The starting design was a 116-residue nanobody that sat against helices and adjoining loops of an anti-sigma factor antagonist from Pseudomonadota, touching it with all three CDRs. Every structure and binding effect described here was computed rather than measured.

Target: MKIETRPAGTATILVLSGEVDLRHSPNLRKALMELMLEKRAVAVDLSGVEYIDSSGIAGLVEAYQMARKNGTRFVLAAISDPVRRVLQLARLDRVFTIADTVETALEG

Starting nanobody: EVQLVESGGGLVQPGRSLTLSCAASGFSLSRTIMGWYRQAPGKQRELVAAIFSDITSYADSVKGRFTISRDNAKNSIYLQMNSLRPEDTALYYCAAQRLSSTKEYWGQGTQVTVSS

The two are predicted to dock like this:
């Protein structure tokens, strides 16, 4: 899994690629926590992610909860069909804000 | 060759328990959404429970009574059915869909009949 961050106006884009799993979830959680401390809107670009498991999902849920407490936006963008199916299984597809593209995720 | 073989069905009295088993061969469960479906006569097949990794999901009608589990070492999933009711009577199917594919694999089904 690779993690990159990019500024986008008043928001930050977190770009993930590869597999979001147990081996990589500590790094993902650390990156998300650092972004949440900045109290800025976050869009997570998942276009490079074809696999996610329960540990990856837990990291995203934790970030979602922190964003709600901060009053900031947290949006998942460009999810693949495999990722969508796992989110649907977990009944989180209606909990997260999901945008088709990173560009639409950042539109107010 | 992918195969799913269900077992454990039978005739039971209301309020009793059964455990269904589904043994998989020809693929690993680790990247597969596994599920139990059921079909009663004259009704559409419905999802009962599904599992992927540690993530489980249940139909509202079975929550609190049924538990899906998996054993990766035995390449198997299970459905523990407690407090069975006559409306649980159905042919129960094991199904598999690998995460990276749209293809579904189905077992032959095992009959569960709940009657006095």
């Amino acid at each position: 899994m690779k993690i990159e961050t990019r500024p986008a106006g008043t928001a930050t884009i977190l770009v993930l690629s590869g597999e979001v799993d147990l081996r990589h979830s500590p790094n993902l959680r650390k990156a998300l926590m650092e972004l949440m401390l900045e109290k800025r809107a976050v869009a997570v670009d998942l276009s490079g992610v074809e696999y996610i498991d329960s540990s990856g999902i837990a990291g995203l849920v934790e970030a979602y909860q922190m964003a709600r407490k901060n009053g900031t936006r947290f949006v998942l963008a460009a999810i693949s069909d495999p990722v969508r199916r796992v989110l649907q299984l977990a009944r989180l597809d209606r909990v997260f804000t999901i945008a088709d593209t990173v560009e639409t995720a950042l539109e107010g | 060759e992918v195969q799913l073989v269900e077992s454990g069905g039978g005739l039971v009295q209301p309020g009793r328990s059964l455990t269904l088993s589904c043994a998989a061969s020809g693929f690993s469960l680790s990247r597969t959404i596994m599920g139990w479906y059921r079909q009663a006569p004259g009704k559409q097949r419905e999802l009962v429970a599904a599992i992927f990794s540690d993530i489980t999901s249940y139909a509202d009608s079975v929550k609190g009574r049924f538990t899906i589990s998996r054993d990766n070492a035995k390449n198997s999933i299970y459905l523990q059915m407690n407090s069975l009711r006559p409306e649980d009577t159905a042919l129960y199917y094991c199904a598999a869909q690998r995460l990276s594919s749209t293809k579904e694999y189905w077992g032959q089904g095992t009959q569960v009949t709940v009657s006095s």

Numbering runs sequentially along each chain. At the center, the binder's Phe52, Ile55 and Leu99 covered a largely hydrophobic patch formed by target Tyr51, Pro82, Val86, Leu89 and Ala90. Salt bridges flanked it, from binder Arg31 to target Glu19 and from binder Asp60 to target Arg91.

The first mutant was Ser53Asp/Ser57Asn, in CDR2, and predicted binding improved. Binder Asp53 kept serine's hydrogen bond to target Ser54, added one to its backbone and packed against it, despite lying near the target's own Asp53. Where Ser57 had only rested on target Leu89, the longer Asn57 also hydrogen-bonded to that residue's backbone and to target Arg91. Either change could explain the gain, and both were carried forward.

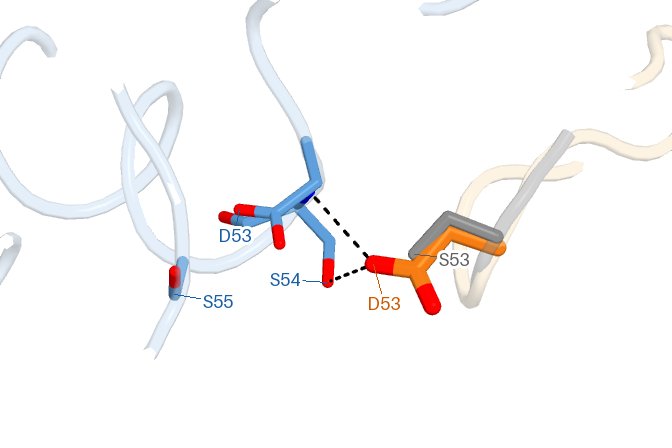
Ser53Asp beside target Asp53, Ser54 and Ser55, with the old side chain gray, the new one orange and target residues blue. The close-ups each come from a single predicted structure, whose polar contacts are dashed; a bond that most other predictions lack is treated as absent in the text.

In the Asp54Val/Thr102Gly mutant, the modelled hold on the target was stronger. Before and after, position 54 only grazed target Ser54, and position 102 target Arg85. Binder Ile33 gained packing against target Leu89, so the benefit may have been indirect. This became the running best.

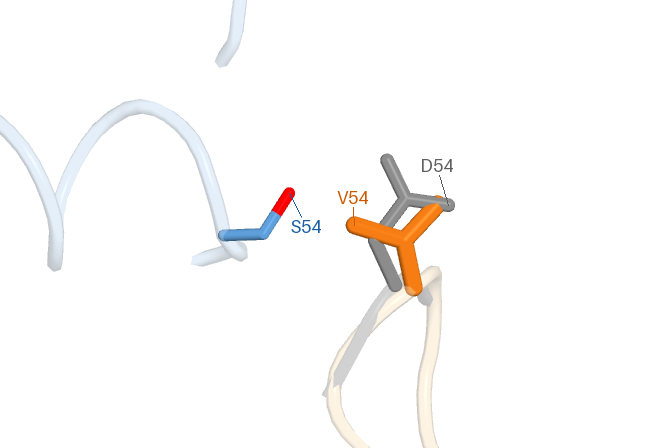
Asp54Val beside target Ser54.

Ile55Phe/Leu99Tyr looked like a far worse binder than the running best in the prediction. Phe55 kept isoleucine's contacts and also reached target Ile57 and Val86, while Tyr99 added a hydrogen bond to the backbone of target Ile52. Binder Ile33, however, came off target Leu89. The rings may have been too bulky, though the contacts hardly explain so large a drop.

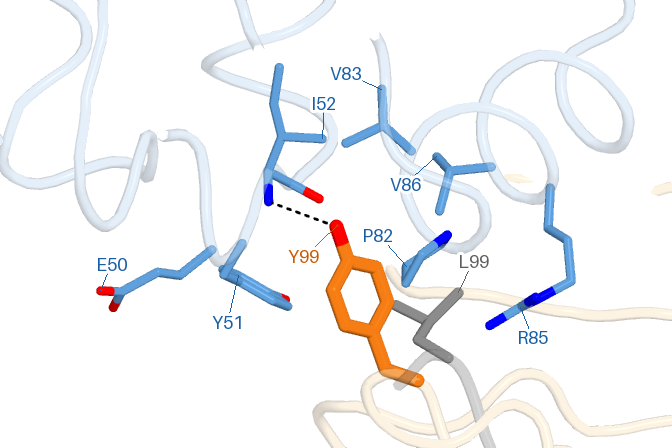
Leu99Tyr among target Tyr51, Ile52, Pro82, Arg85 and Val86.

Thr32Asn/Ser100Lys/Lys103Glu was predicted to benefit binding. In CDR3, Ser100 had scarcely reached the target, but the long, positive Lys100 formed a salt bridge with target Glu19, lay against Glu50 and made a backbone hydrogen bond to Arg85. Binder Ala50 now met target Leu89, and binder Phe52 extended onto target Ile52 and Asp53. Positions 32 and 103 made no lasting contact before or after, although their contribution could not be separated from the lysine's. All three changes joined the running best.

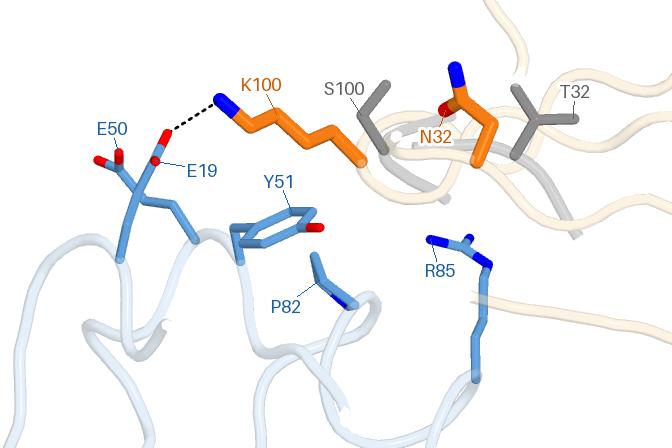
Ser100Lys and Thr32Asn, with target Glu19, Glu50 and Arg85.

Next came Phe52Leu/Asn57Asp/Lys100Arg, and computed binding worsened sharply. Leu52 still touched target Val86 and Leu89 but lost the ring's reach to Tyr51, Ile52 and Asp53. Asp57 gained a salt bridge with target Arg91 while letting go of Leu89, and Arg100 paired with target Glu50 instead of Glu19. The new charge pairs apparently could not make up for the lost packing.

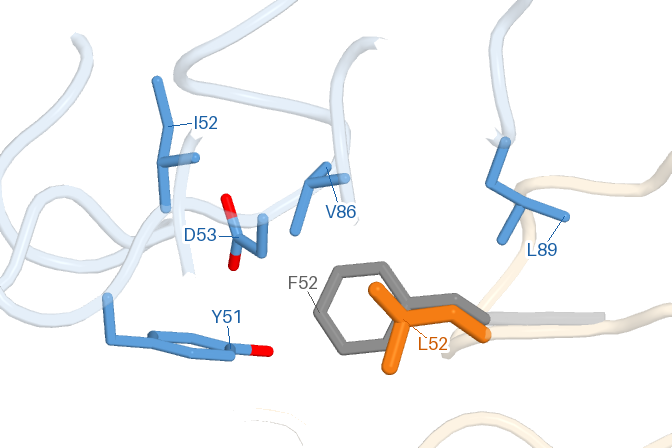
Phe52Leu against target Tyr51, Ile52, Asp53, Val86 and Leu89.

With Asn57Thr/Leu99Asp, the predicted grip was much weaker. Thr57 lacked asparagine's hydrogen bond to the backbone of target Leu89. Asp99 kept only target Tyr51, losing Pro82, Val86 and the backbone bond to Arg85, and binder Asp60 lost its salt bridge. A carboxylate was probably a poor match for the nonpolar surface leucine had covered.

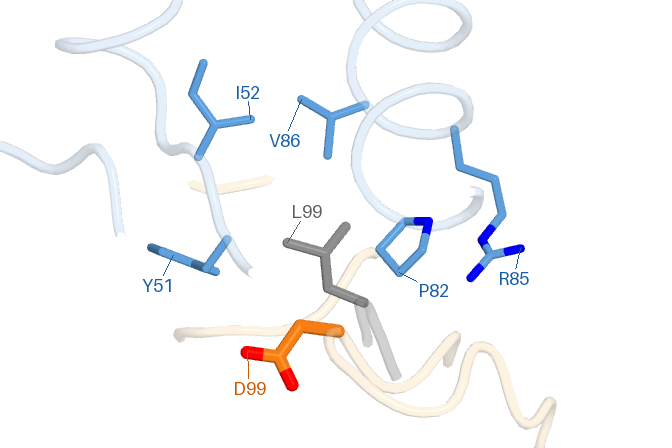
Leu99Asp near target Tyr51, Pro82, Arg85 and Val86.

Thr56Ile/Leu99Tyr was modelled as a worse binder than the running best. Position 56 just brushed target Leu89 either way. Tyr99 again bonded to the backbone of target Ile52, but binder Phe52 lost target Ile52 and Asp53, and binder Lys100 lost its salt bridge. Both mutants carrying this tyrosine shed contacts elsewhere, suggesting that it unsettled the fit.

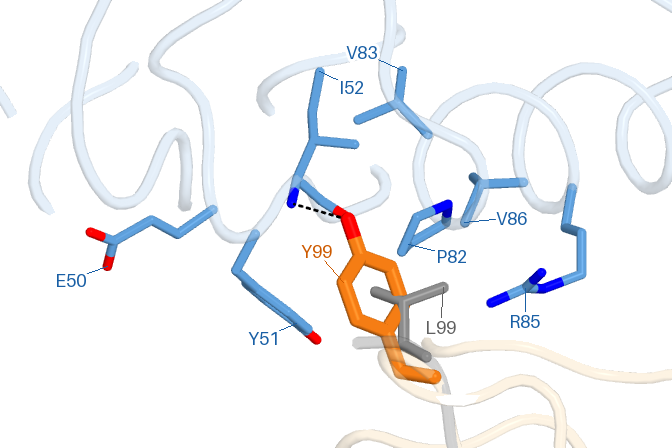
Leu99Tyr with target Glu50, Tyr51, Ile52, Pro82 and Val86.

Asp53Thr/Val54Leu/Leu99Lys was predicted to be very harmful to binding. Thr53 preserved the hydrogen bonds to target Ser54, and Leu54 added a backbone one. Lys99 left target Pro82, Arg85 and Val86 and paired with Glu19, which binder Lys100 gave up. Binder Ile33 and Ala50 also lost target Leu89. The design seemed to have sacrificed hydrophobic packing merely to move a salt bridge.

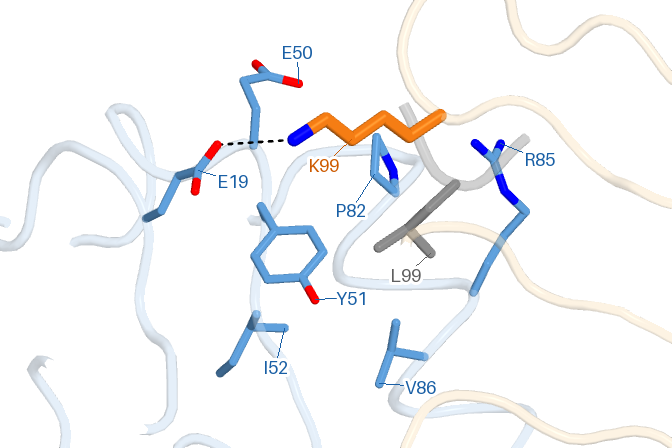
Leu99Lys with target Glu19, Tyr51, Pro82 and Val86.

For Phe52Leu/Lys100Ser/Glu104Thr, expected binding fell steeply. Leu52 again missed the target loop from Tyr51 to Asp53, and Ser100 lost lysine's contacts with target Glu19 and Glu50. Position 104 had no stable contact in either form. A new backbone hydrogen bond from binder Ser101 to target Arg85 evidently did not compensate.

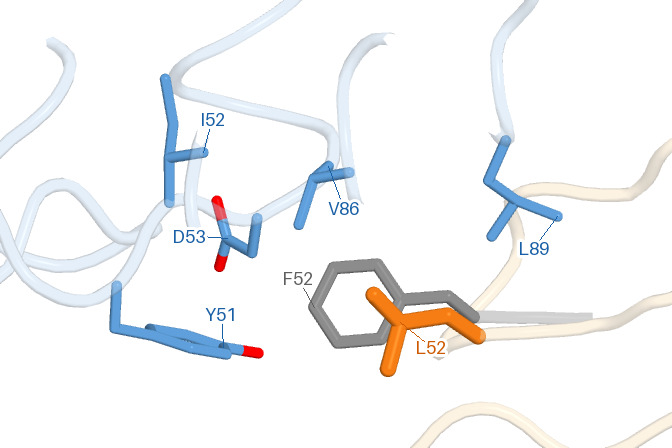
Phe52Leu beside target Tyr51, Ile52, Asp53, Val86 and Leu89.

In the Arg31Tyr/Asp53Asn mutant, the computed hold was far weaker. The binder could not be placed reliably, so its new contacts are unknown. Arg31 had paired with target Glu19 and rested on Tyr51, and a neutral tyrosine could not supply that salt bridge. Asparagine removed the like-charge pairing with target Asp53, but its own effect was not isolated.

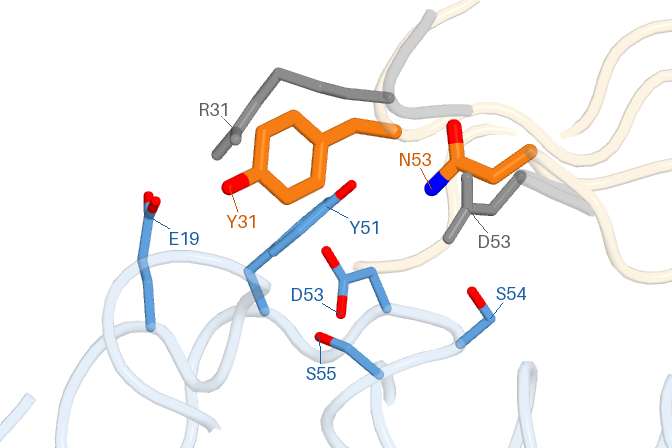
Asp53Asn and Arg31Tyr laid onto the earlier design's pose, with target Glu19, Tyr51, Asp53 and Ser54.

Asp53Met/Ile55Thr looked much worse than the running best in predicted binding, and its placement was also uncertain. Methionine's side chain could not be expected to replace aspartate's hydrogen bonds to target Ser54. Threonine offered a smaller, more polar surface where Ile55 had covered target Ser54, Leu89 and Ala90. Either loss may have mattered.

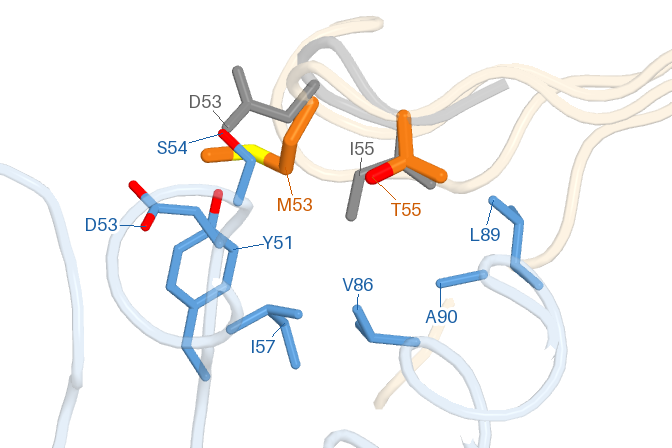
Ile55Thr and Asp53Met overlaid on the earlier pose, with target Ser54, Leu89 and Ala90.

Applied to the running best, Arg31Ile/Lys100Asn/Ser101Thr was predicted to be strongly detrimental. No dependable binding geometry emerged. Ser101 had only skimmed target Arg85, whereas the other two changes removed both positive partners of target Glu19, a plausible cause of the decline.

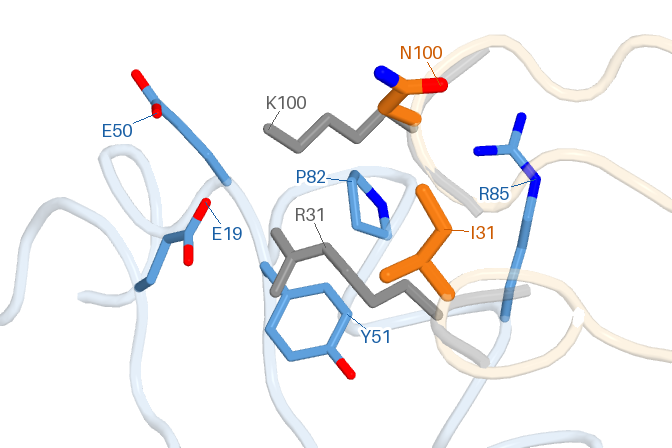
Lys100Asn and Arg31Ile overlaid on the earlier pose, with target Glu19, Glu50 and Tyr51.

The next mutant was Arg31Pro/Phe52Gly, and modelled binding worsened greatly. Its position on the target was unresolved. The changes removed a salt bridge to target Glu19 and the ring spanning the central patch, and proline and glycine may also have altered the shape of the binder's loops.

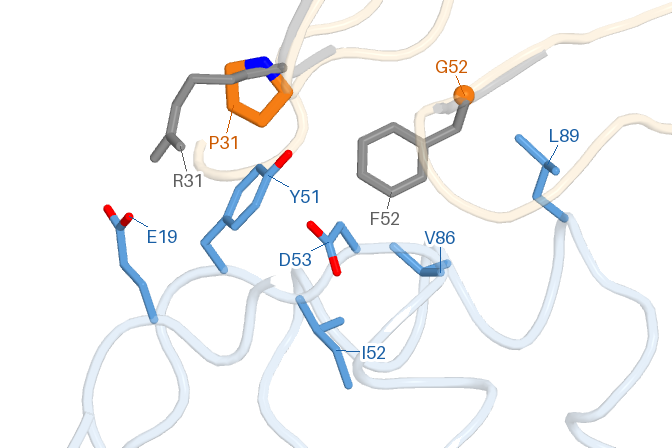
Phe52Gly and Arg31Pro laid onto the earlier pose, with target Glu19, Tyr51, Val86 and Leu89.

With Lys100Arg/Ser101Thr, the predicted hold was about unchanged. Arg100 kept the salt bridge to target Glu19, though not lysine's contacts with Glu50 and Arg85, and Thr101 grazed target Arg85 as serine had. This suggested that charge mattered more at position 100 than exact shape. The running best stayed as it was.

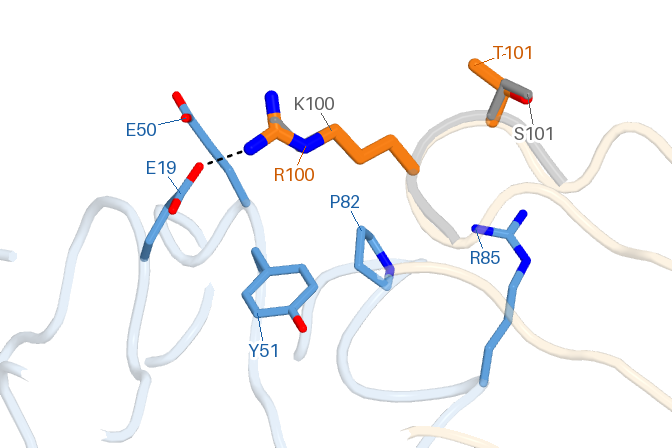
Lys100Arg and Ser101Thr near target Glu19, Glu50 and Arg85.

Ala50Val/Tyr58Glu came out as a poorer predicted binder than the running best. Val50 still packed against target Leu89, but binder Asn57 no longer did. Glu58 lost the backbone hydrogen bond that Tyr58 had made to target Arg91 and, despite the complementary charge, formed no salt bridge in return.

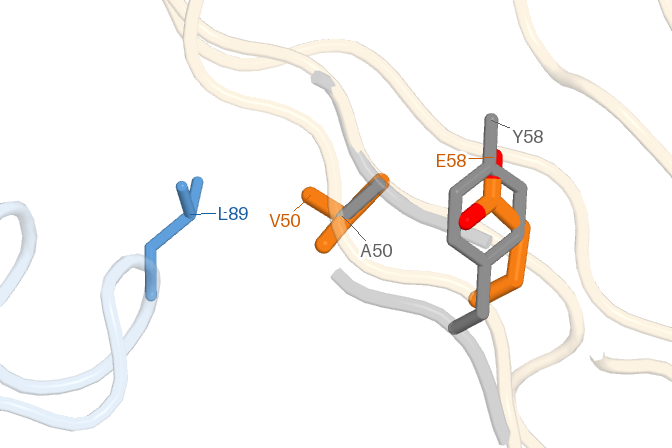
Ala50Val and Tyr58Glu, with target Leu89.

Phe52Leu/Lys100Ser was predicted to hurt binding. Leu52 retained only target Val86 and Leu89, and Ser100 fell short of the target's glutamates. As in the other Leu52 mutants, binder Ala50 and Asp53 lost packing too, hinting that the phenylalanine helped seat the rest of CDR2.

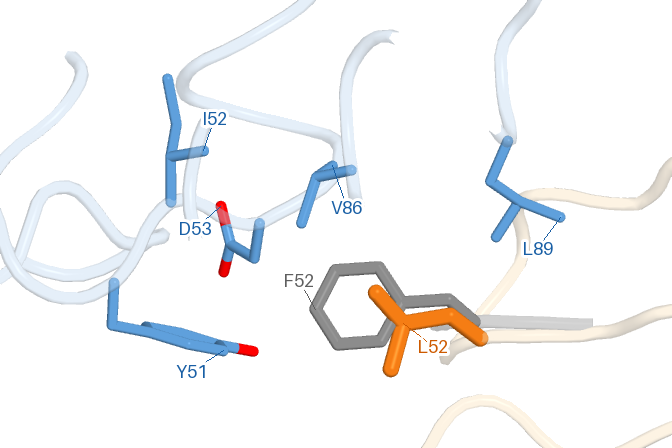
Phe52Leu with target Tyr51, Ile52, Asp53, Val86 and Leu89.

For Arg31Tyr/Phe52Asn, computed binding dropped a long way. With no trustworthy model of the complex, the explanation rests on what was removed: the charge facing target Glu19, and a broad aromatic contact that a small, polar asparagine was unlikely to replace.

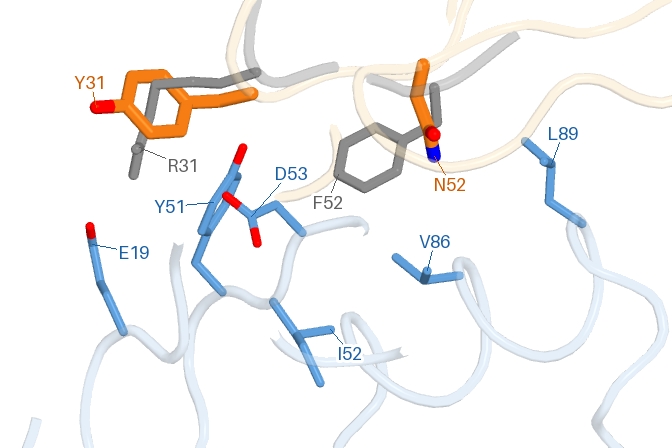
Phe52Asn and Arg31Tyr overlaid on the earlier pose, with target Glu19, Tyr51, Val86 and Leu89.

The best design overall was the fourth mutant, which had accumulated Thr32Asn/Ser53Asp/Asp54Val/Ser57Asn/Ser100Lys/Thr102Gly/Lys103Glu. It was predicted to bind far better than the start, with a confidently modelled interface.

Final nanobody: EVQLVESGGGLVQPGRSLTLSCAASGFSLSRNIMGWYRQAPGKQRELVAAIFDVITNYADSVKGRFTISRDNAKNSIYLQMNSLRPEDTALYYCAAQRLKSGEEYWGQGTQVTVSS

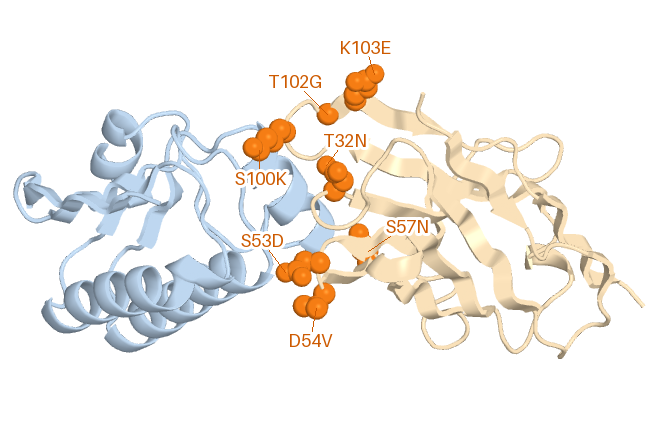
The final complex, with the target pale blue, the binder pale orange and side chains that differ from the start as orange spheres.

Against this target, the predictions favor a closely fitted hydrophobic center on the binder: phenylalanine at 52, reaching from target Tyr51 to Leu89, with medium aliphatic side chains at 55 and 99. Around it they favor arginine at 31 and lysine, or perhaps arginine, at 100, both facing target Glu19. Short hydrogen-bonding side chains complete the rim, with binder Asp53 meeting target Ser54 and binder Asn57 meeting target Leu89 and Arg91, alongside the binder's unchanged Tyr58 and Asp60.

Because the changes came in groups, these preferences are inferences. The predictions argue against shrinking binder position 52, putting a charge or a tyrosine at 99, making 55 aromatic or polar, and taking away the positive partners of target Glu19.